Target, BolA-like protein 3 from Amniota: MFASQTEGELKVTQVLKEKFPRATAIKVTDISGGCGAMYEIKIESEEFKEKRTVQQHQMVNQALKEEIKGMHGLRIFTSVPKH

Starting minibinder, 70 residues: PEEDYDIIIAIDPDTPYLLIMIIKNGKSLGALVRRAKLEDVLEKLKDYDYKREELEIEGVTNTVYYFKRR

Modelled complex:
């Protein structure tokens, strides 16, 4: 069950799970070679239904408001579950 | 909707970052940059047509710019 990752990836994943309890998929990847400087986030969640993509992305940013302070960059992909 | 635009910039006053969304072929990628870079980003997009709105996102009013290449 544990999707082994860096400490930073695990922390960000946990925050997203807490903030998006209806998420159906969350994948956080440190794209800076494990340094915690840049992450790519792919998140699929029911909470994104009926929202514009810009709203979906800002919901993620707001959820990660504190974690982003330690990052150099963040790349975000959001989706709405099909069913 | 959003797919009619090439770039969207959203500004949340409660964070030190801009969201820059790049839209291509109906897909979007969000990237964060420091808010201090706003003037530089707008200069690079000065030749785009754009619209501006205020949008409530999770109780916080964002300023959102929608850019379209001519």

The site spanned a target helix running through Thr53, Val54, Gln55, His57, Gln58 and Gln62, the loop residue Arg52 just before it, and a nearby strand containing Leu74 to Phe77. The starting binder laid its sheet across the helix, and its third strand paired with the target strand. All structures and binding outcomes here were computed predictions, and none was measured in an experiment.

## Trial 1: Gly30Ile/Glu53Lys

Gly30Ile/Glu53Lys was predicted to weaken binding severely. The variant could not be placed reliably, leaving only the old contacts to interpret. Binder Gly30 had paired its backbone with target Ile76, where a branched side chain might not fit. Binder Glu53 had formed a salt bridge with target Arg52, which lysine would be expected to repel. Either could have been responsible.

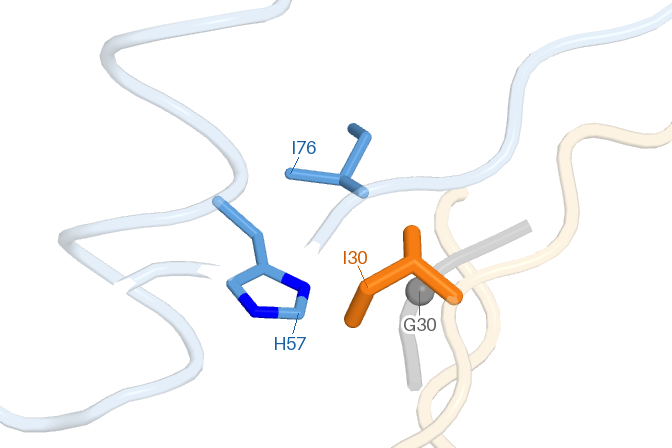
Gly30Ile laid onto the earlier design's pose near target His57 and Ile76, with the old side chain gray, the new one orange and target residues blue. Throughout, dashed lines are the polar contacts of just the one model drawn; some don't hold up in repeat predictions, and the text doesn't count them.

## Trial 2: Ile57Leu

With Ile57Leu, predicted affinity decreased. On the binder's fourth strand, isoleucine had packed against target Gln55 and Gln58 while its backbone hydrogen-bonded to Gln62. Leucine kept the packing but lost the bond. Side chains branched at the beta carbon favor an extended backbone, so moving the branch outward may have loosened the local geometry.

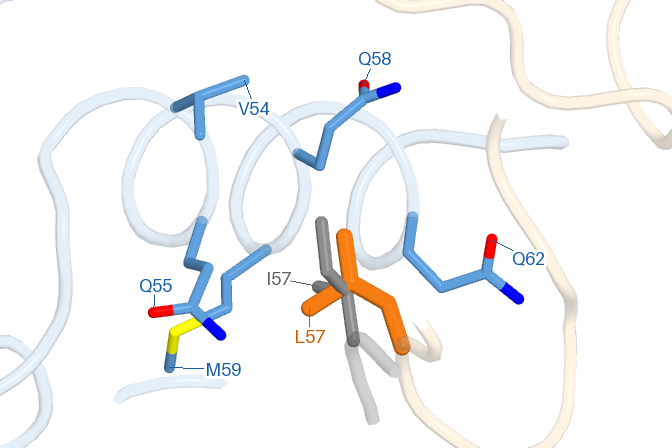
Ile57Leu beside target Gln55, Gln58 and Gln62.

## Trial 3: Asp12Gln/Ile57Leu

Asp12Gln/Ile57Leu also lowered predicted affinity. Binder loop residue Asp12 had hydrogen-bonded to target Gln62, whereas glutamine only grazed Gln58. Leu57 again lacked the backbone bond to Gln62, and binder Ala10 and Leu55 lost packing against the helix. Since Ile57Leu was unfavorable alone, the glutamine's share was unclear.

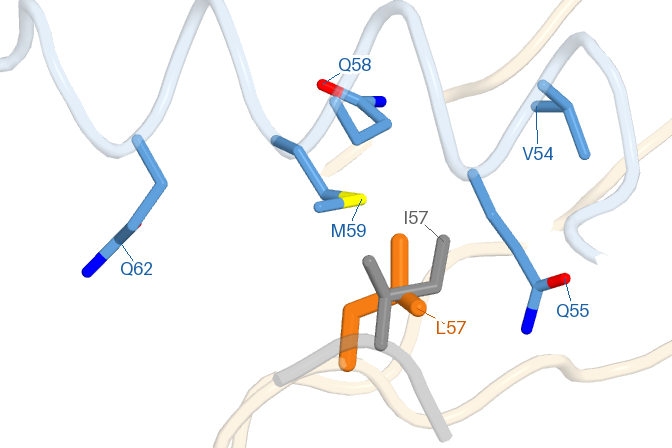
Ile57Leu in the double variant, with target Gln55, Gln58 and Gln62.

## Trial 4: Ile57Asn

Ile57Asn was predicted to weaken binding. Asparagine hydrogen-bonded to the backbone of target Gln55, but gave up isoleucine's packing and its backbone bond to Gln62. Glutamines offer nonpolar methylene groups as well as polar tips, and covering those apparently mattered more here than adding a polar contact.

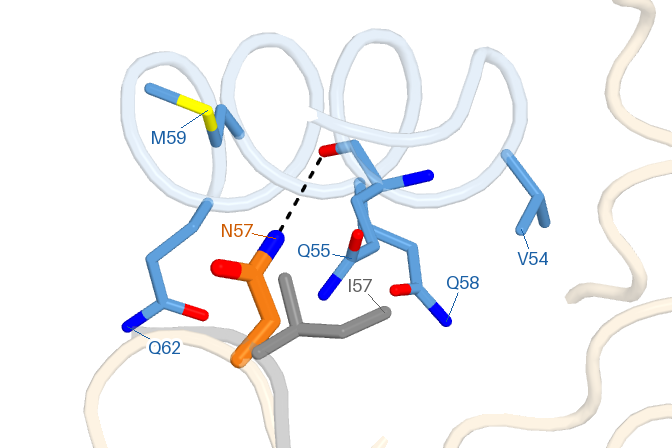
Ile57Asn near target Gln55, Gln58 and Gln62.

## Trial 5: Asp14Glu/Val60Thr

Asp14Glu/Val60Thr left predicted affinity about the same. Neither acid at binder position 14 held a steady target contact. On the fifth strand, threonine turned valine's glancing contact with target Gln62 into a hydrogen bond, which may merely have replaced one with water. The starting design remained the current lead.

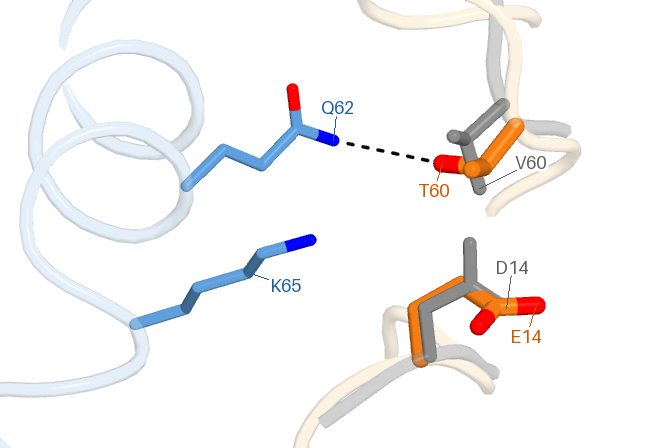
Val60Thr and Asp14Glu with target Gln62 and Lys65.

## Trial 6: Glu2Met

Predicted affinity fell with Glu2Met. Binder Glu2 had packed against target Arg52 and Thr53, hydrogen-bonding to Thr53 and to the backbone of Thr53 and Val54. A carboxylate suits the start of a helix, where backbone NH groups lack partners. Methionine could not cap the helix this way and kept only the packing on Thr53.

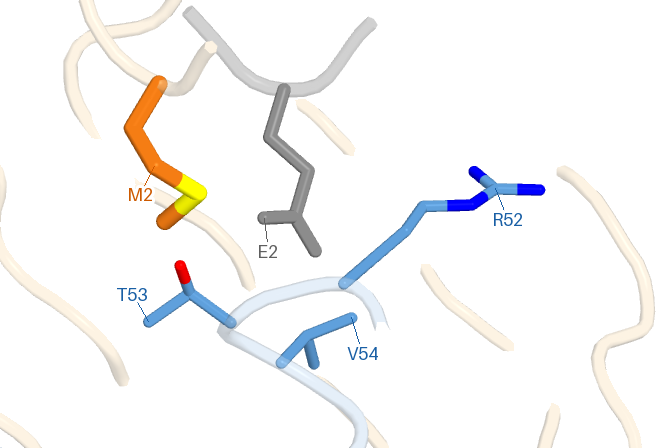
Glu2Met beside target Arg52, Thr53 and Val54.

## Trial 7: Tyr17Phe/Leu19Lys

Tyr17Phe/Leu19Lys, both on the binder's second strand, was predicted to weaken binding. Phenylalanine still packed on target Ile68 but lacked the hydroxyl that had bonded to its backbone. Lysine kept leucine's contacts with target His57 and Gln58, though it brought a charge into a packed area. Binder Met21 and Leu29 also lost packing, and the two replacements' effects could not be separated.

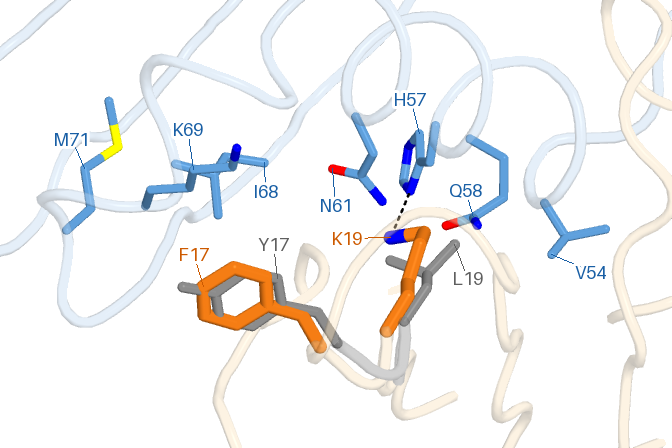
Leu19Lys and Tyr17Phe near target His57, Gln58 and Ile68.

## Trial 8: Ile57Val/Glu58Asn

Ile57Val/Glu58Asn was predicted to strengthen binding and became the current lead. Valine kept the beta branch and the backbone bond to target Gln62, and its packing extended beyond Gln55 and Gln58 to Met59 and Gln62. The smaller side chain may have let the strand sit closer, as binder Glu56 gained a backbone bond to target Gln55. In the adjoining loop, Asn58 traded glutamate's packing on target Met59 and Gln62 for a hydrogen bond to Gln62.

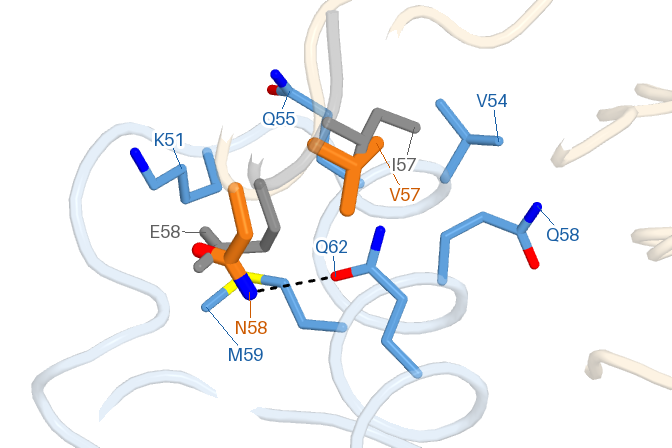
Ile57Val and Glu58Asn with target Gln55, Gln58, Met59 and Gln62.

## Trial 9: Asp12Glu

Asp12Glu increased predicted affinity and was carried forward with Val57 and Asn58. Glutamate kept the hydrogen bond to target Gln62 and, being a methylene longer, packed against it too.

The binder's third strand also appeared to shift register. Ala31 now paired with target Ile76 and packed on His57, while Val33 packed on Asn61. Binder Ile8 lost its contact with target Val54. How much these distant changes contributed was uncertain.

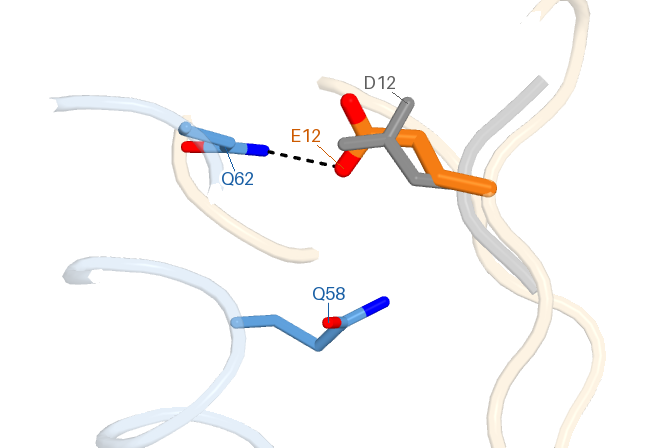
Asp12Glu beside target Gln58 and Gln62.

## Trial 10: Lys44Arg

Lys44Arg made little difference to predicted affinity. Neither side chain at this position on the binder's helix touched the target steadily, and the charge was unchanged. A few contacts shifted elsewhere without evident consequence, and the current lead stayed.

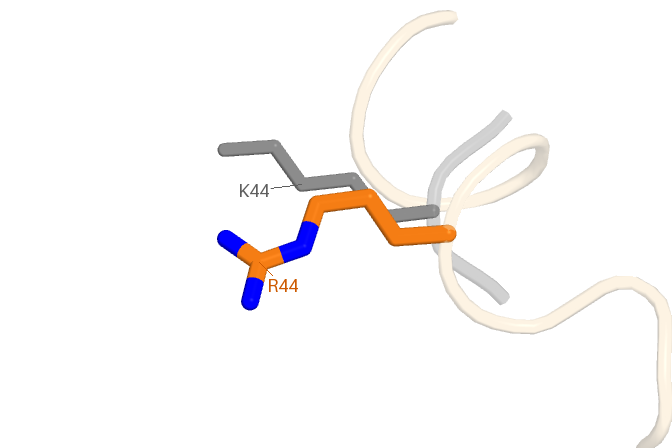
Lys44Arg, with no target residue close enough to draw.

## Trial 11: Glu12Asp/Asn58Gly

Predicted affinity dropped sharply with Glu12Asp/Asn58Gly. Aspartate kept the hydrogen bond to target Gln62 but lost the packing, and glycine hardly reached Gln62. The new contacts of binder Ala31 and Val33 also disappeared. Glu12Asp alone would only have undone the previous gain, so the size of the drop suggested a further cost from glycine, perhaps through a more flexible loop.

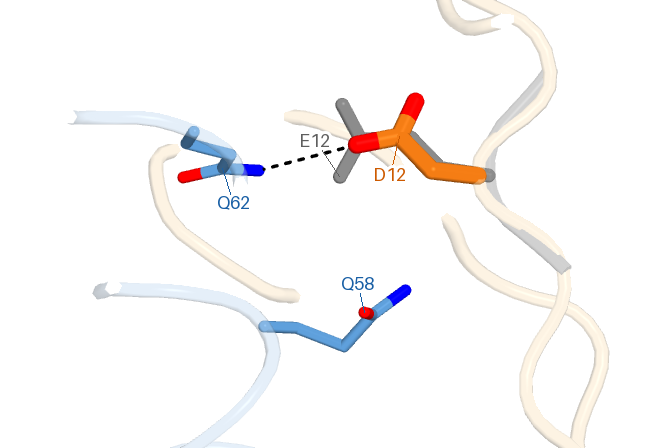
Glu12Asp with target Gln58 and Gln62.

## Trial 12: Asn58Glu

Asn58Glu left predicted binding essentially unchanged and was not kept. Binder position 58 exchanged its hydrogen bond to target Gln62 for a salt bridge with Lys51 and packing on Met59. Since either residue served, valine probably supplied most of the gain in trial 8, although this comparison was made with Glu12 present.

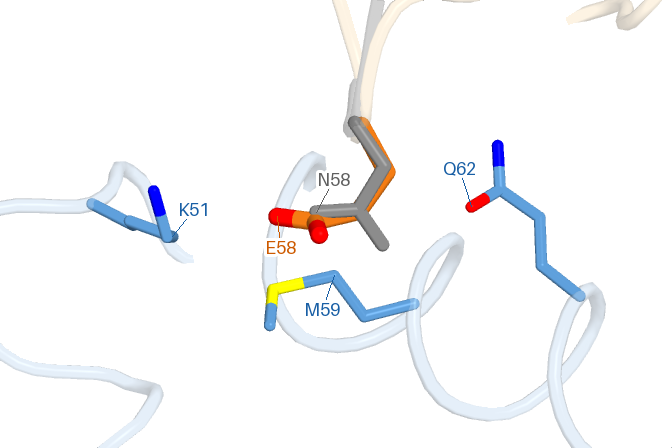
Asn58Glu near target Lys51, Met59 and Gln62.

## Trial 13: Glu56Leu

With Glu56Leu, predicted affinity held steady. Binder position 56 bonded to target Gln55 through its backbone, which leucine did equally well. The contacts of binder Ala31 and Val33 gained in trial 9 were lost while Ile8 and Leu29 regained packing, suggesting that the interface had alternative arrangements of similar merit.

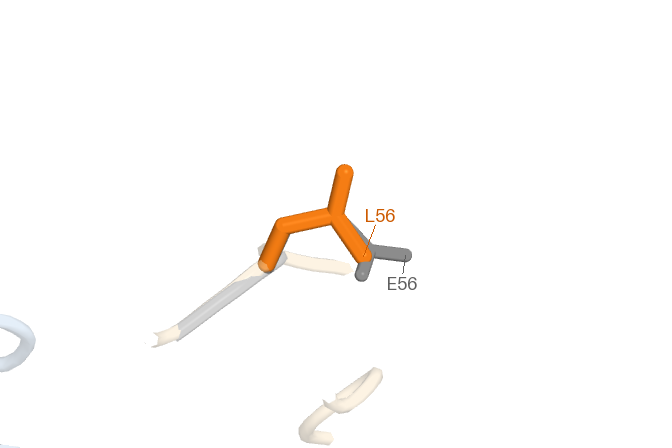
Glu56Leu, with no target residue within drawing range.

## Trial 14: Glu53Gln

Glu53Gln had no clear effect on predicted affinity. The salt bridge from the binder's fourth strand to target Arg52 became a neutral hydrogen bond, so a negative charge seemed dispensable there. Binder Gly30 again paired with target Ile76 in place of Ala31. The replacement was not carried forward.

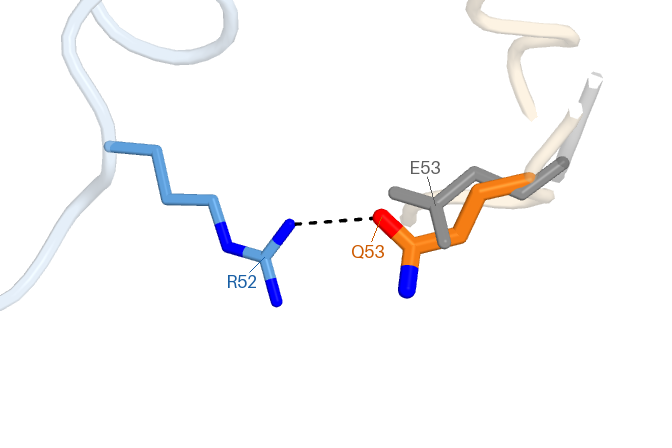
Glu53Gln beside target Arg52.

## Trial 15: Glu56Val

Glu56Val was predicted to bind about as well as the current lead, which was retained. The backbone bond to target Gln55 persisted. Beta branching brought no evident benefit at binder position 56, probably because this side chain, unlike its neighbor Val57, did not pack on the target.

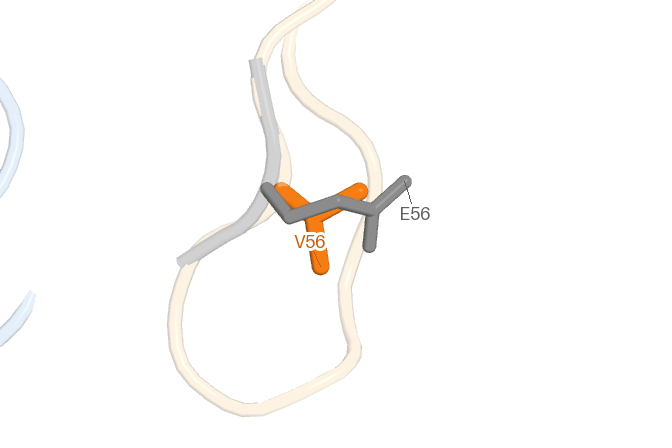
Glu56Val, with no target residue near enough to show.

## Trial 16: Glu2Gln

Glu2Gln was predicted to weaken binding greatly. Although nearly the same shape as glutamate, glutamine made no steady target contact, losing all the packing and hydrogen bonds around target Arg52, Thr53 and Val54. Together with Glu2Met, this suggested that the negative charge held binder position 2 at the helix's partially positive end.

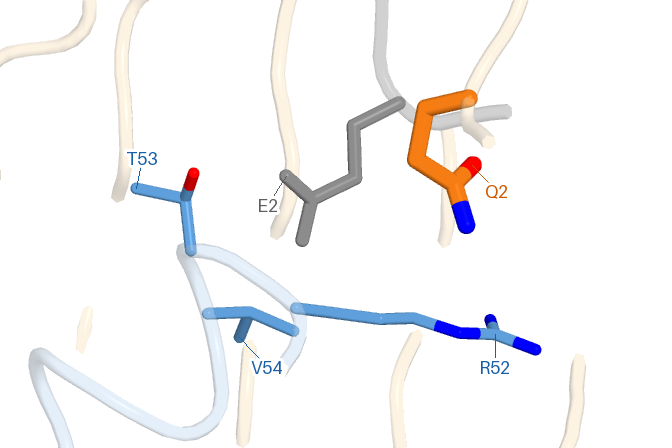
Glu2Gln with target Arg52, Thr53 and Val54.

## Trial 17: Glu56Asn

Predicted affinity barely moved with Glu56Asn, and the current lead stayed. Asparagine preserved the backbone bond to target Gln55, as leucine and valine had. Acidic, nonpolar and neutral polar side chains had now fared alike at binder position 56, as expected for a contact made by the main chain.

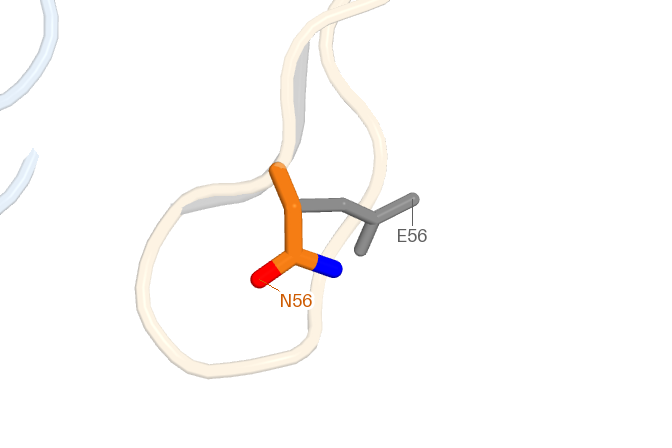
Glu56Asn, with no target residue close enough to appear.

## Trial 18: Asn62Leu

Asn62Leu caused a large decrease in predicted affinity. On the binder's fifth strand, asparagine had hydrogen-bonded to target Gln58, whereas the similarly sized leucine could only pack against it. Binder Glu12 switched its hydrogen bond from target Gln62 to Gln58, and Ala10 lost its packing on Gln58. The asparagine therefore seemed to organize a polar network around these glutamines.

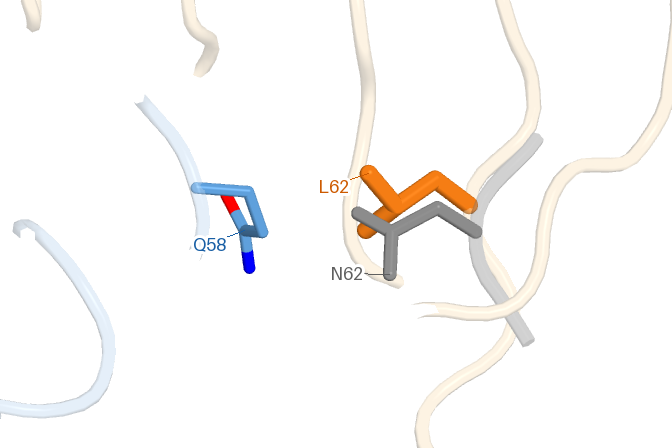
Asn62Leu beside target Gln58.

## Trial 19: Leu32His

Leu32His was predicted to strengthen binding and became the current lead. Leu32, on the binder's third strand, had been well packed in the starting design but by now only brushed target Leu74 and Arg75. Histidine packed against Arg75, plausibly because a flat, polar ring suits an arginine neighbor.

Elsewhere, binder Ile8 regained target Val54, Glu12 packed on Gln58, and Tyr17 recovered its bond to the Ile68 backbone. Binder Ala10, Met21 and Val33 each lost some packing, so the gain may not have been purely local.

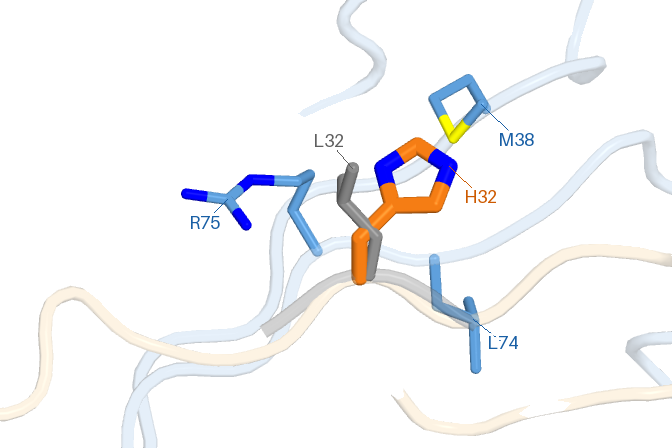
Leu32His near target Met38, Leu74 and Arg75.

## The resulting design

The best design carried Asp12Glu/Leu32His/Ile57Val/Glu58Asn. Its interface was modelled confidently, and it was predicted to bind far more strongly than the starting design.

Final sequence: PEEDYDIIIAIEPDTPYLLIMIIKNGKSLGAHVRRAKLEDVLEKLKDYDYKREELEVNGVTNTVYYFKRR

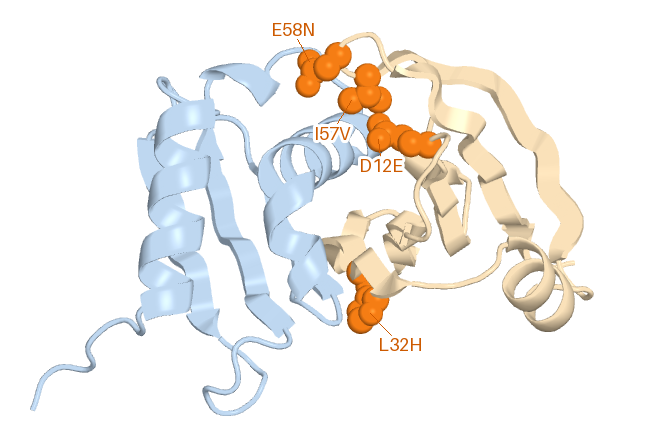
The whole final complex, with the target pale blue, the binder pale orange and side chains that differ from the start as orange spheres.

## What this target wanted from a binder

The predictions favored a carboxylate at binder position 2, capping the target helix at Thr53 and Val54. Along that helix, they favored a compact, beta-branched nonpolar residue at binder position 57, with valine the best tried. Target Gln58 and Gln62 were best served by polar partners, namely binder Asn62 and a glutamate at position 12 long enough both to bond and to pack.

Binder Ile8, Tyr17, Leu19 and Met21 supplied packing across target Thr53, Val54, His57, Gln58 and Ile68, although none was tested alone. The binder's third strand paired with target Leu74 and Ile76 through Val33 and Ala31, and histidine was favored over leucine at position 32, facing target Arg75. There was more freedom at binder positions 44 and 56, while 53 accepted glutamate or glutamine and 58 accepted asparagine or glutamate.

The predictions argued against removing the charge at binder position 2, placing leucine or asparagine at 57, or placing leucine at 62. Isoleucine at 30, lysine at 19 or 53, phenylalanine at 17, glutamine at 12 and glycine at 58 were also suspect, but each was tried only alongside another replacement.